The target was an ArsR family transcriptional regulator from Micromonospora.

Target sequence: MPDLDLAFAALGDPVRRALVTRLAHGDATVGELAEPFDLTPQAISHHVGVLRRCGLVEQRREGTRRPCRLRADQLALIGTWIDEQRRAWNDRLDALDAHLTDEKGGR

Starting minibinder sequence: SISPPITFFIILILALFIKGEIEEAFRVAEKLLKLLNKVMGGKVSSEKLEKLKEKAKKDPKETMSELIEFFSEAQKEVNQ

Here is the predicted structure of the unmutated complex.
Amino acid sequence: MPDLDLAFAALGDPVRRALVTRLAHGDATVGELAEPFDLTPQAISHHVGVLRRCGLVEQRREGTRRPCRLRADQLALIGTWIDEQRRAWNDRLDALDAHLTDEKGGR
Amino acid sequence: SISPPITFFIILILALFIKGEIEEAFRVAEKLLKLLNKVMGGKVSSEKLEKLKEKAKKDPKETMSELIEFFSEAQKEVNQ
């Protein structure tokens, strides 16, 4: 199970979300990730480091290459957990919306 | 402020796409669009979302990238 606090913090950044969608297309080195984003390899390496620490990305040595890979299984686990919370949250949001409407109307 | 709900929905959409739950991802995307329209005075068109739904039938991976970018850009505008 990935660390949910770290994963949510990591995916709050739009660059890191874009990196995740890119890695869903296939593995890539830091250099390959950097080109489409107009970012330095150093900047991309920092973002990859954040994604690795929360368990969403892994990096392996393949000869002289170090490709990054999305841990799609870990992201899917996060999705399952969010989906379970969403159902309960919808009920609470409906109750809150009704309460706020009554208070505004009661001016 | 609606910034925390926007981030939560973007992450949920991304995760649902990765799970292969494309139809559910778009149901969540429609809810996020409604939220954005409340904040931006109805300025965010649903036409692009409808086009992306059709595209997802042919190219789900590219559609995921485009959808996440779409909502990330909209979030950036709300924060300005």
């Amino acid at each position: 199970m990935p660390d949910l606090d770290l994963a949510f913090a990591a995916l709050g950044d739009p660059v890191r979300r874009a990196l995740v969608t890119r890695l869903a297309h296939g593995d890539a080195t830091v250099g390959e990730l950097a080109e489409p984003f107009d970012l330095t390899p150093q900047a991309i390496s920092h973002h990859v480091g954040v994604l690795r620490r929360c368990g969403l990305v892994e990096q392996r040595r393949e000869g002289t290459r170090r490709p990054c890979r999305l841990r799609a299984d870990q992201l899917a686990l996060i999705g399952t957990w969010i989906d379970e919370q969403r159902r309960a949250w919808n009920d609470r949001l409906d109750a809150l919306d009704a309460h706020l409407t009554d208070e505004k109307g009661g001016r | 402020s609606i910034s925390p709900p926007i981030t939560f929905f973007i992450i949920l959409i991304l995760a649902l796409f990765i799970k292969g739950e494309i139809e559910e991802a778009f149901r969540v995307a429609e809810k996020l669009l409604k939220l954005l329209n409340k904040v931006m005075g109805g300025k965010v068109s649903s036409e692009k979302l409808e086009k992306l739904k059709e595209k997802a039938k042919k190219d789900p991976k590219e559609t995921m990238s485009e959808l996440i970018e779409f909502f990330s850009e909209a979030q950036k505008e709300v924060n300005q």

Nothing was measured in the laboratory: all structures and effects on binding were computed predictions.

## Variant 1: F8L/L12I/S72Q

With F8L/L12I/S72Q, affinity for the target was predicted to fall far below that of the starting design. In the binder's first helix, Phe8 had grazed target Ile82, and Leu12 had rested against target Ile82 and Arg86. In its fourth helix, Ser72 had hydrogen-bonded to target Arg17. The variant could not be placed reliably on the target, and no single substitution could be blamed. The starting design remained the current lead.

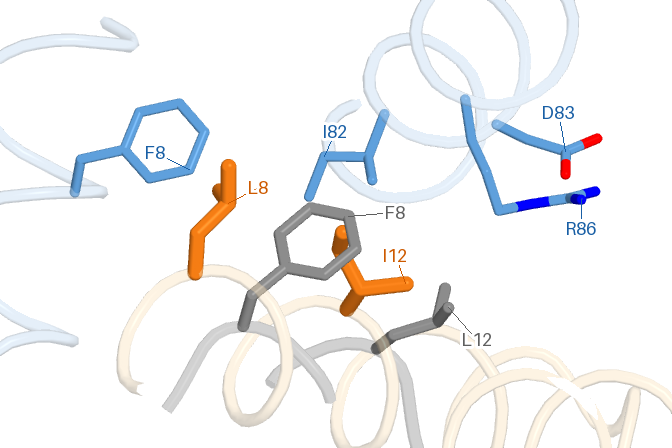
L12I and F8L beside target Phe8, Ile82, Asp83 and Arg86, with old side chains gray, new ones orange and target residues blue. Throughout, dashed lines are the polar contacts of just the one model drawn; the discussion ignores those that don't recur across predictions.

## Variant 2: I10L/L12E/L33Y

I10L/L12E/L33Y came out as probably tighter in modelled binding than the current lead. Binder Leu10 lay against target Arg17, as isoleucine had. Glu12 kept leucine's contacts with target Ile82 and Arg86 and added a salt bridge to that arginine, although it also approached the negative charge of target Asp83. Position 33, in the second helix, had no stable contact before or after, and binder Ile18 lost touch with target Leu75. The salt bridge was a plausible source of the gain, but was not tested alone. All three substitutions were carried forward.

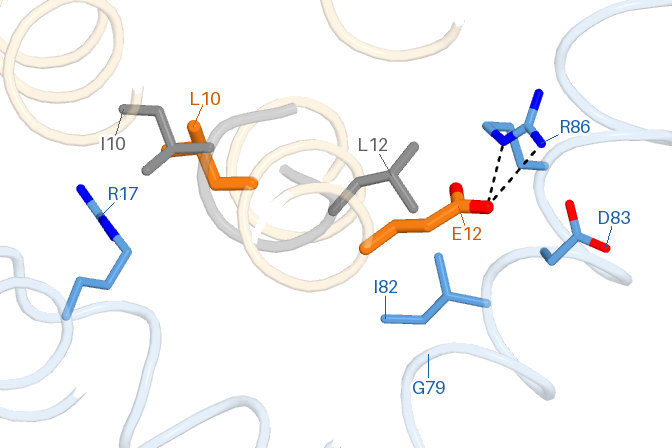
L12E and I10L with target Arg17, Ile82, Asp83 and Arg86.

## Variant 3: L10K

Taken alone, L10K was predicted to bind far less tightly than the current lead. Binder Leu10 had leaned on target Arg17, whereas the lysine variant had no dependable bound arrangement. Arginine has a hydrocarbon stem that can pack against a nonpolar neighbour, and a charged replacement presumably suited that role poorly. Leu10 stayed.

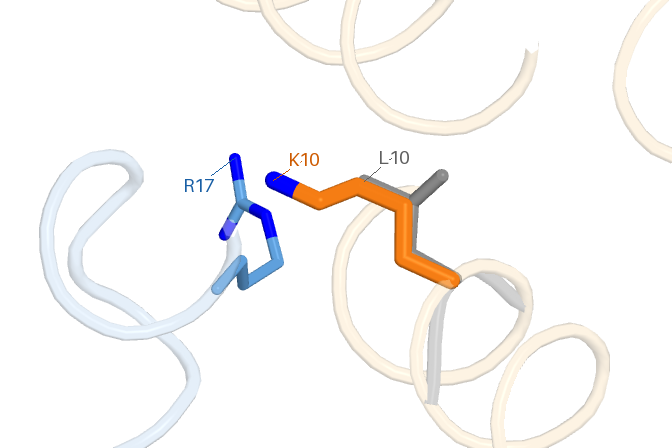
L10K, laid onto the earlier design's pose, beside target Arg17.

## Variant 4: K76E

As a variant of the current lead, K76E was a stronger predicted binder. Lys76, in the binder's fourth helix, had packed against target Pro14, which glutamate only brushed. That reduced contact did not explain the gain, though a negative charge may have been more welcome near the target helix bearing Arg17. Glu76 was kept.

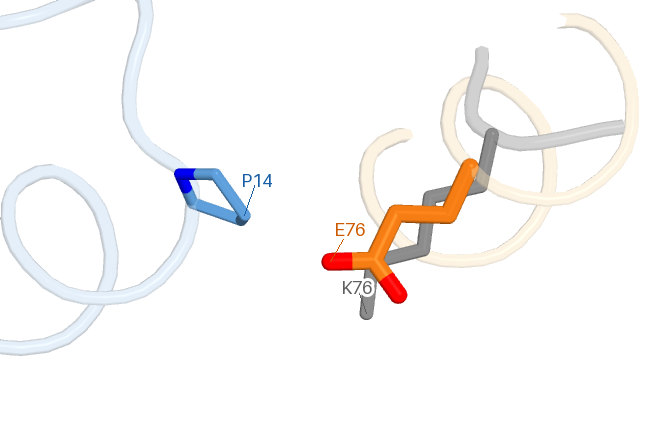
K76E beside target Pro14.

## Variant 5: L14M

L14M left the binder with higher predicted affinity. Leu14, in the first helix, had touched target Val20; methionine kept that contact and also reached target Arg17 and Thr21. Its longer, unbranched and flexible side chain seemed to follow the surface of this target helix more closely. The variant became the current lead.

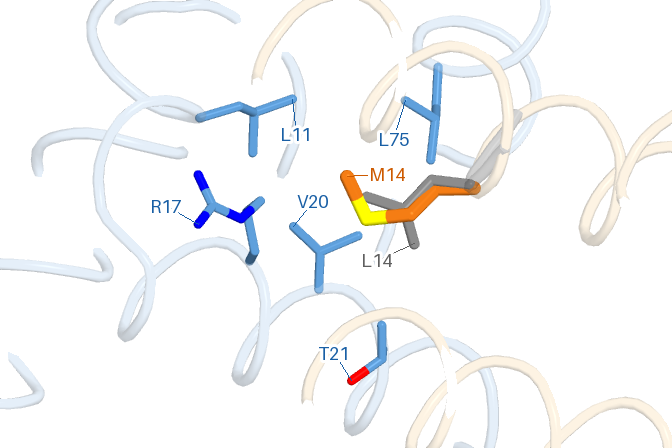
L14M among target Leu11, Arg17, Val20, Thr21 and Leu75.

## Variant 6: P4I/I68L

With P4I/I68L, affinity was expected to drop sharply. Binder position 4 made no lasting target contact with either side chain. In the fourth helix, Ile68 had covered target Arg17 and Thr21, but leucine merely skimmed Thr21. Among other shifts, binder Lys61 lost its hydrogen bond to the backbone of target Ala24, and binder Lys31 came near the like charge of target Arg86. Moving the side-chain branch at position 68 probably spoiled the fit, although P4I could have contributed. Neither was kept.

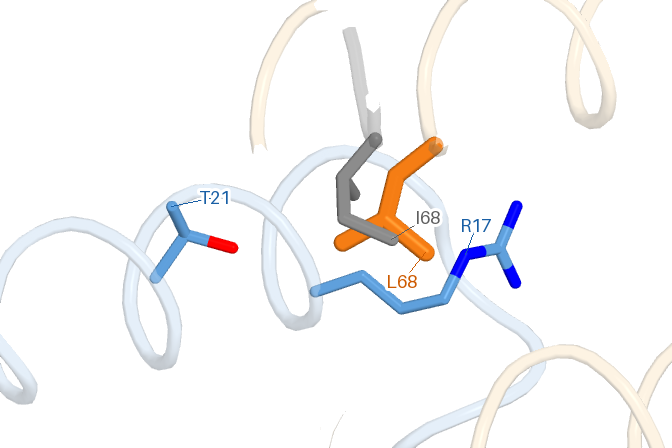
I68L beside target Arg17 and Thr21.

## Variant 7: E12Y/Q75N

E12Y/Q75N was flagged as probably much looser in modelled binding than the current lead. Binder Tyr12 spread over target Gly79, Ile82, Asp83 and Arg86 and hydrogen-bonded to Asp83, but gave up glutamate's salt bridge to Arg86. In the fourth helix, shortening Gln75 to asparagine removed a hydrogen bond to target Arg17. Target Arg86 also lost its contact with binder Phe9 and gained binder Lys31 as a neighbour. The added packing apparently could not repay the losses at these arginines, and the pair was set aside.

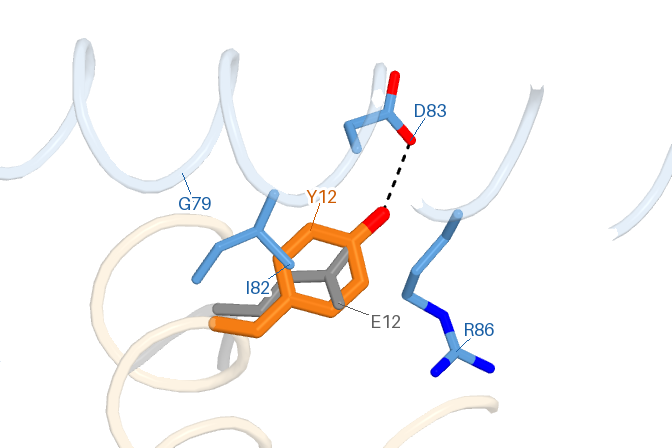
E12Y with target Gly79, Ile82, Asp83 and Arg86.

## Variant 8: P5E/I18V

Taken together, P5E/I18V gave a variant predicted to bind more tightly than the current lead. Both sites lay in the binder's first helix, where position 5 had no steady partner before or after. Ile18 had contacted target Ala72, while the smaller valine met both Ala72 and Leu75. Binder Met14 now reached target Leu11, and binder Met64 reached target Ala24. In exchange, binder Glu12 stopped packing against target Asp83, and binder Lys61 lost its hydrogen bond to Ala24. Less bulk at position 18 may have let the helices settle together, though its effect was not isolated. Both substitutions were adopted.

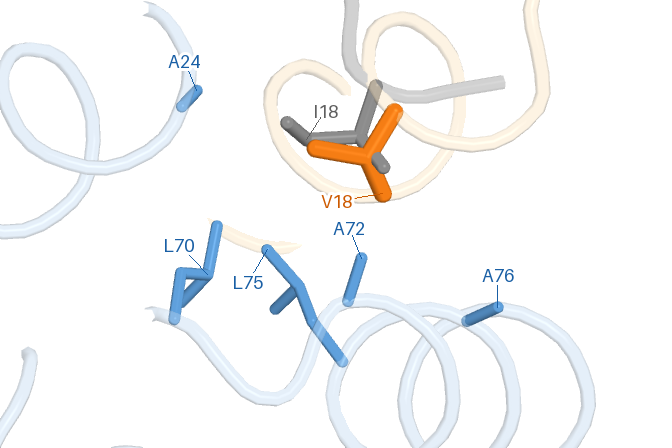
I18V among target Ala24, Leu70, Ala72, Leu75 and Ala76.

## Variant 9: A15I

Built on the current lead, A15I was a far weaker binder in the prediction. Ala15, in the first helix, had sat against target Leu75, and with isoleucine no convincing complex emerged. A site that accommodated a methyl group probably lacked room for a larger, branched side chain. Ala15 was retained.

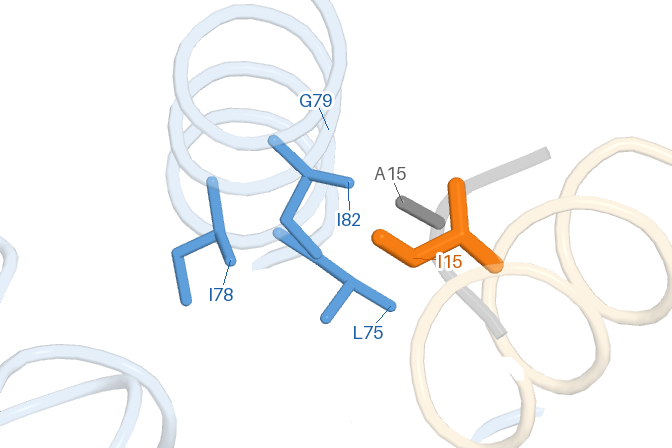
A15I with target Leu75, Ile78, Gly79 and Ile82.

## Variant 10: M14W

M14W left the binder with much lower computed affinity. Binder Met14 had nestled among target Leu11, Arg17, Val20 and Thr21, whereas the tryptophan variant could not be positioned with any certainty. The rigid double ring was presumably too bulky for a space that had accepted leucine and favored methionine. The current lead was unchanged.

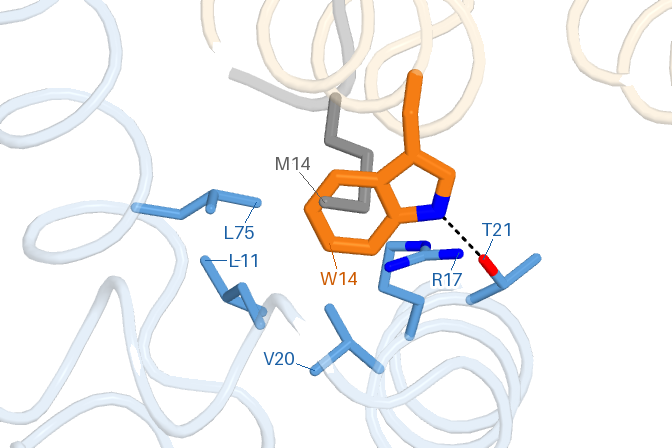
M14W among target Leu11, Arg17, Val20, Thr21 and Leu75.

## Variant 11: L10D

With L10D, affinity was predicted to decrease steeply. Aspartate might have seemed a natural partner for target Arg17, against which binder Leu10 had packed, yet no reliable binding geometry was found. Since lysine had also fared badly, the position appeared to need nonpolar surface more than a charge of either sign. Leucine again stayed.

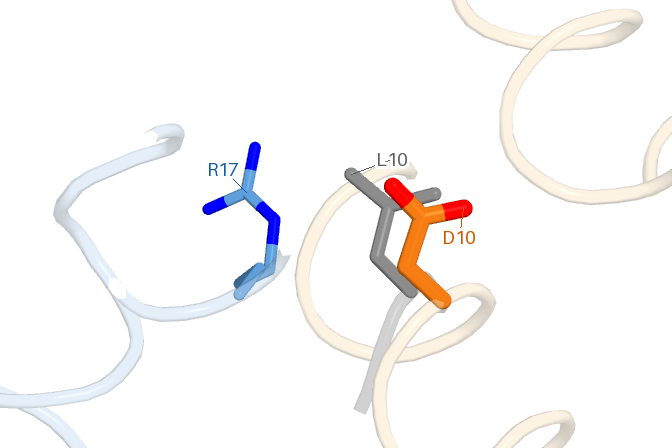
L10D beside target Arg17.

## Variant 12: F8M

F8M came out as probably indistinguishable from the current lead in modelled binding. Like the binder's phenylalanine, methionine lay against the target's Phe8 and Ile82, and binder Glu12 regained contact with target Asp83. An aromatic ring therefore seemed unnecessary for covering this hydrophobic patch. The substitution was not carried forward.

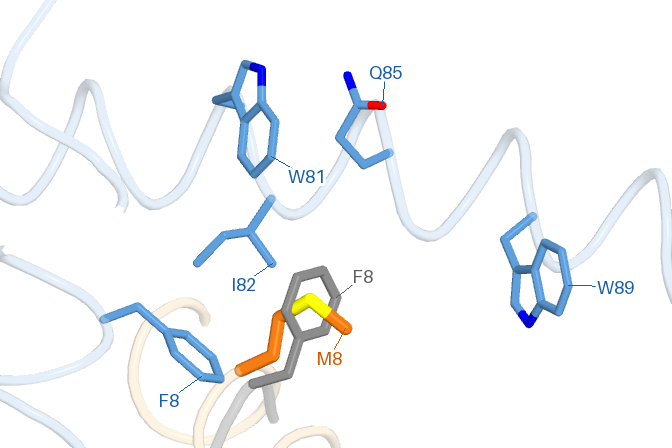
Binder F8M with target Phe8, Trp81, Ile82, Gln85 and Trp89.

## Variant 13: I22T

On its own, I22T was expected to bind about as tightly as the current lead. Neither isoleucine nor threonine at this site in the binder's second helix made a persistent target contact, which probably explained why the added polarity mattered little. Ile22 was left in place.

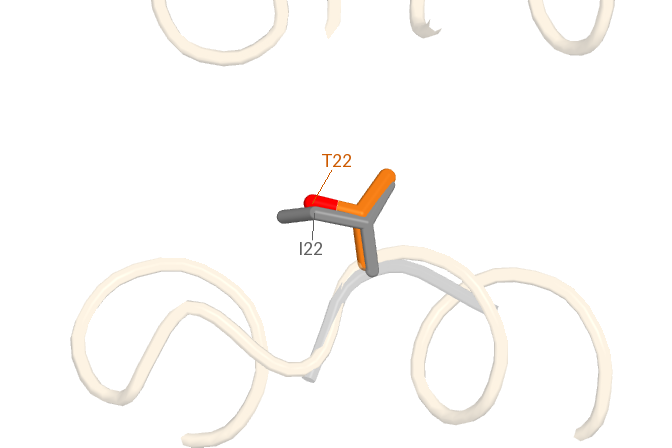
I22T, with no target residue close enough to be drawn.

## Variant 14: L10V/M14I

As a variant of the current lead, L10V/M14I was a much weaker predicted binder. Binder Val10 still touched target Arg17, but Ile14 kept only target Thr21, losing methionine's contacts with Leu11, Arg17 and Val20. Packing also disappeared between binder Phe8 and target Ile82, binder Met64 and target Ala24, and binder Ile68 and target Arg17. The contacts pointed toward the shorter, branched residue at position 14, without clearing Val10. Both substitutions were dropped.

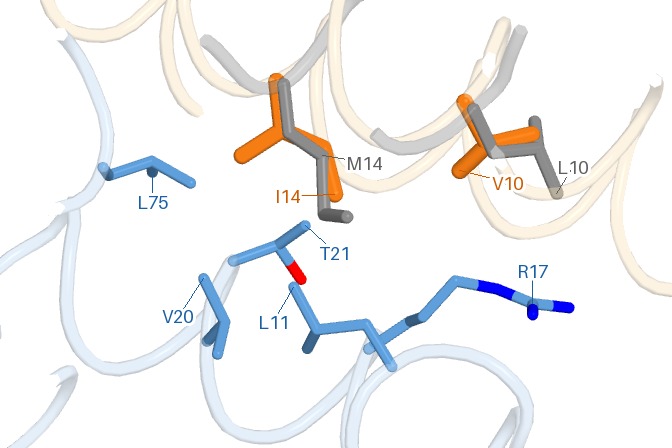
M14I and L10V with target Leu11, Arg17, Val20, Thr21 and Leu75.

## Variant 15: E24F

E24F left the binder about equally good in predicted affinity. Glu24, in the second helix, had formed a salt bridge with target Arg86 in the starting design, but had no stable contact in the current lead. Phenylalanine made none either, so there was apparently little to lose or gain. Glu24 remained.

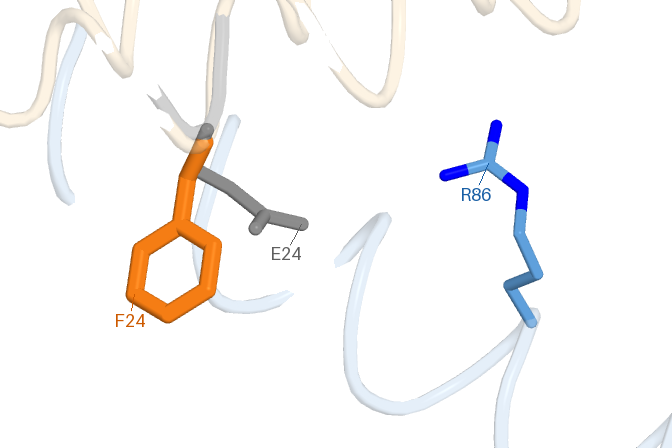
E24F with target Arg86.

## Variant 16: K19V/S72M

With K19V/S72M, computed affinity fell a long way. Lys19, in the binder's first helix, had rested on target Ala76, and binder Ser72 had hydrogen-bonded to target Arg17. The variant gave no trustworthy complex and was discarded. Both variants that enlarged Ser72 had now fared badly, suggesting a need for a small polar residue, but each had carried other substitutions.

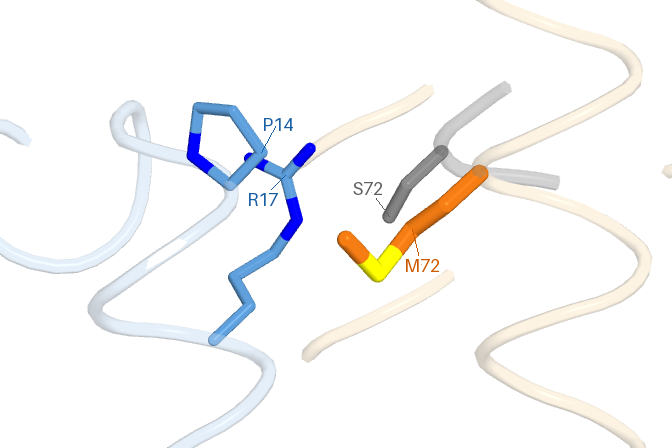
S72M beside target Pro14 and Arg17.

## The resulting design

The best design was variant 8, which carried P5E/I10L/L12E/L14M/I18V/L33Y/K76E relative to the start. It was predicted to bind far better than the starting design, with a confidently modelled interface.

Final sequence: SISPEITFFLIEIMALFVKGEIEEAFRVAEKLYKLLNKVMGGKVSSEKLEKLKEKAKKDPKETMSELIEFFSEAQEEVNQ

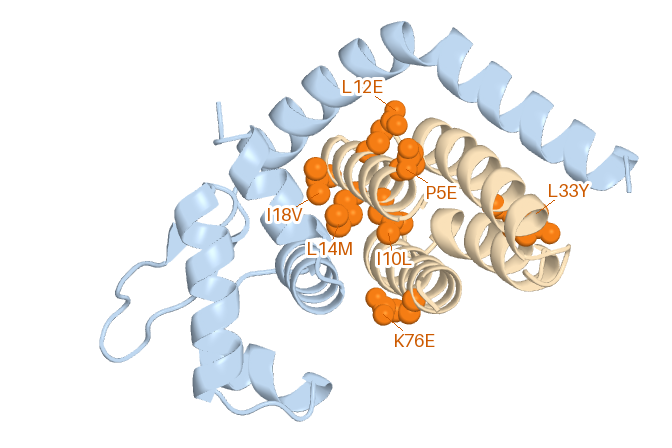
The whole final complex, with the target pale blue, the binder pale orange and side chains that differ from the start as orange spheres.

## What this target wanted from a binder

The predictions favored an interface carried by the binder's first and fourth helices. The first did best with nonpolar Leu10 against target Arg17, flexible Met14 across target Leu11, Arg17, Val20 and Thr21, and compact Ala15 and Val18 beside target Leu75. Binder Ile11, with phenylalanine or methionine at position 8, covered target Phe8 and Ile82, while acidic binder Glu12 paired with target Arg86.

In the fourth helix, the favored design packed Met64 and Ile68 against target Thr21, hydrogen-bonded Ser65 to target Thr21 and His25, and offered Ser72 and Gln75 as polar partners for target Arg17. None of these was tested alone, but glutamate did outperform lysine at binder position 76.

The predictions argued against a charge at binder position 10, a bulky ring at 14 and a large branched residue at 15. Less certainly, because the substitutions came in combinations, they also disfavored isoleucine at 14, leucine at 68 and giving up the polar contacts with target Arg17 and Arg86.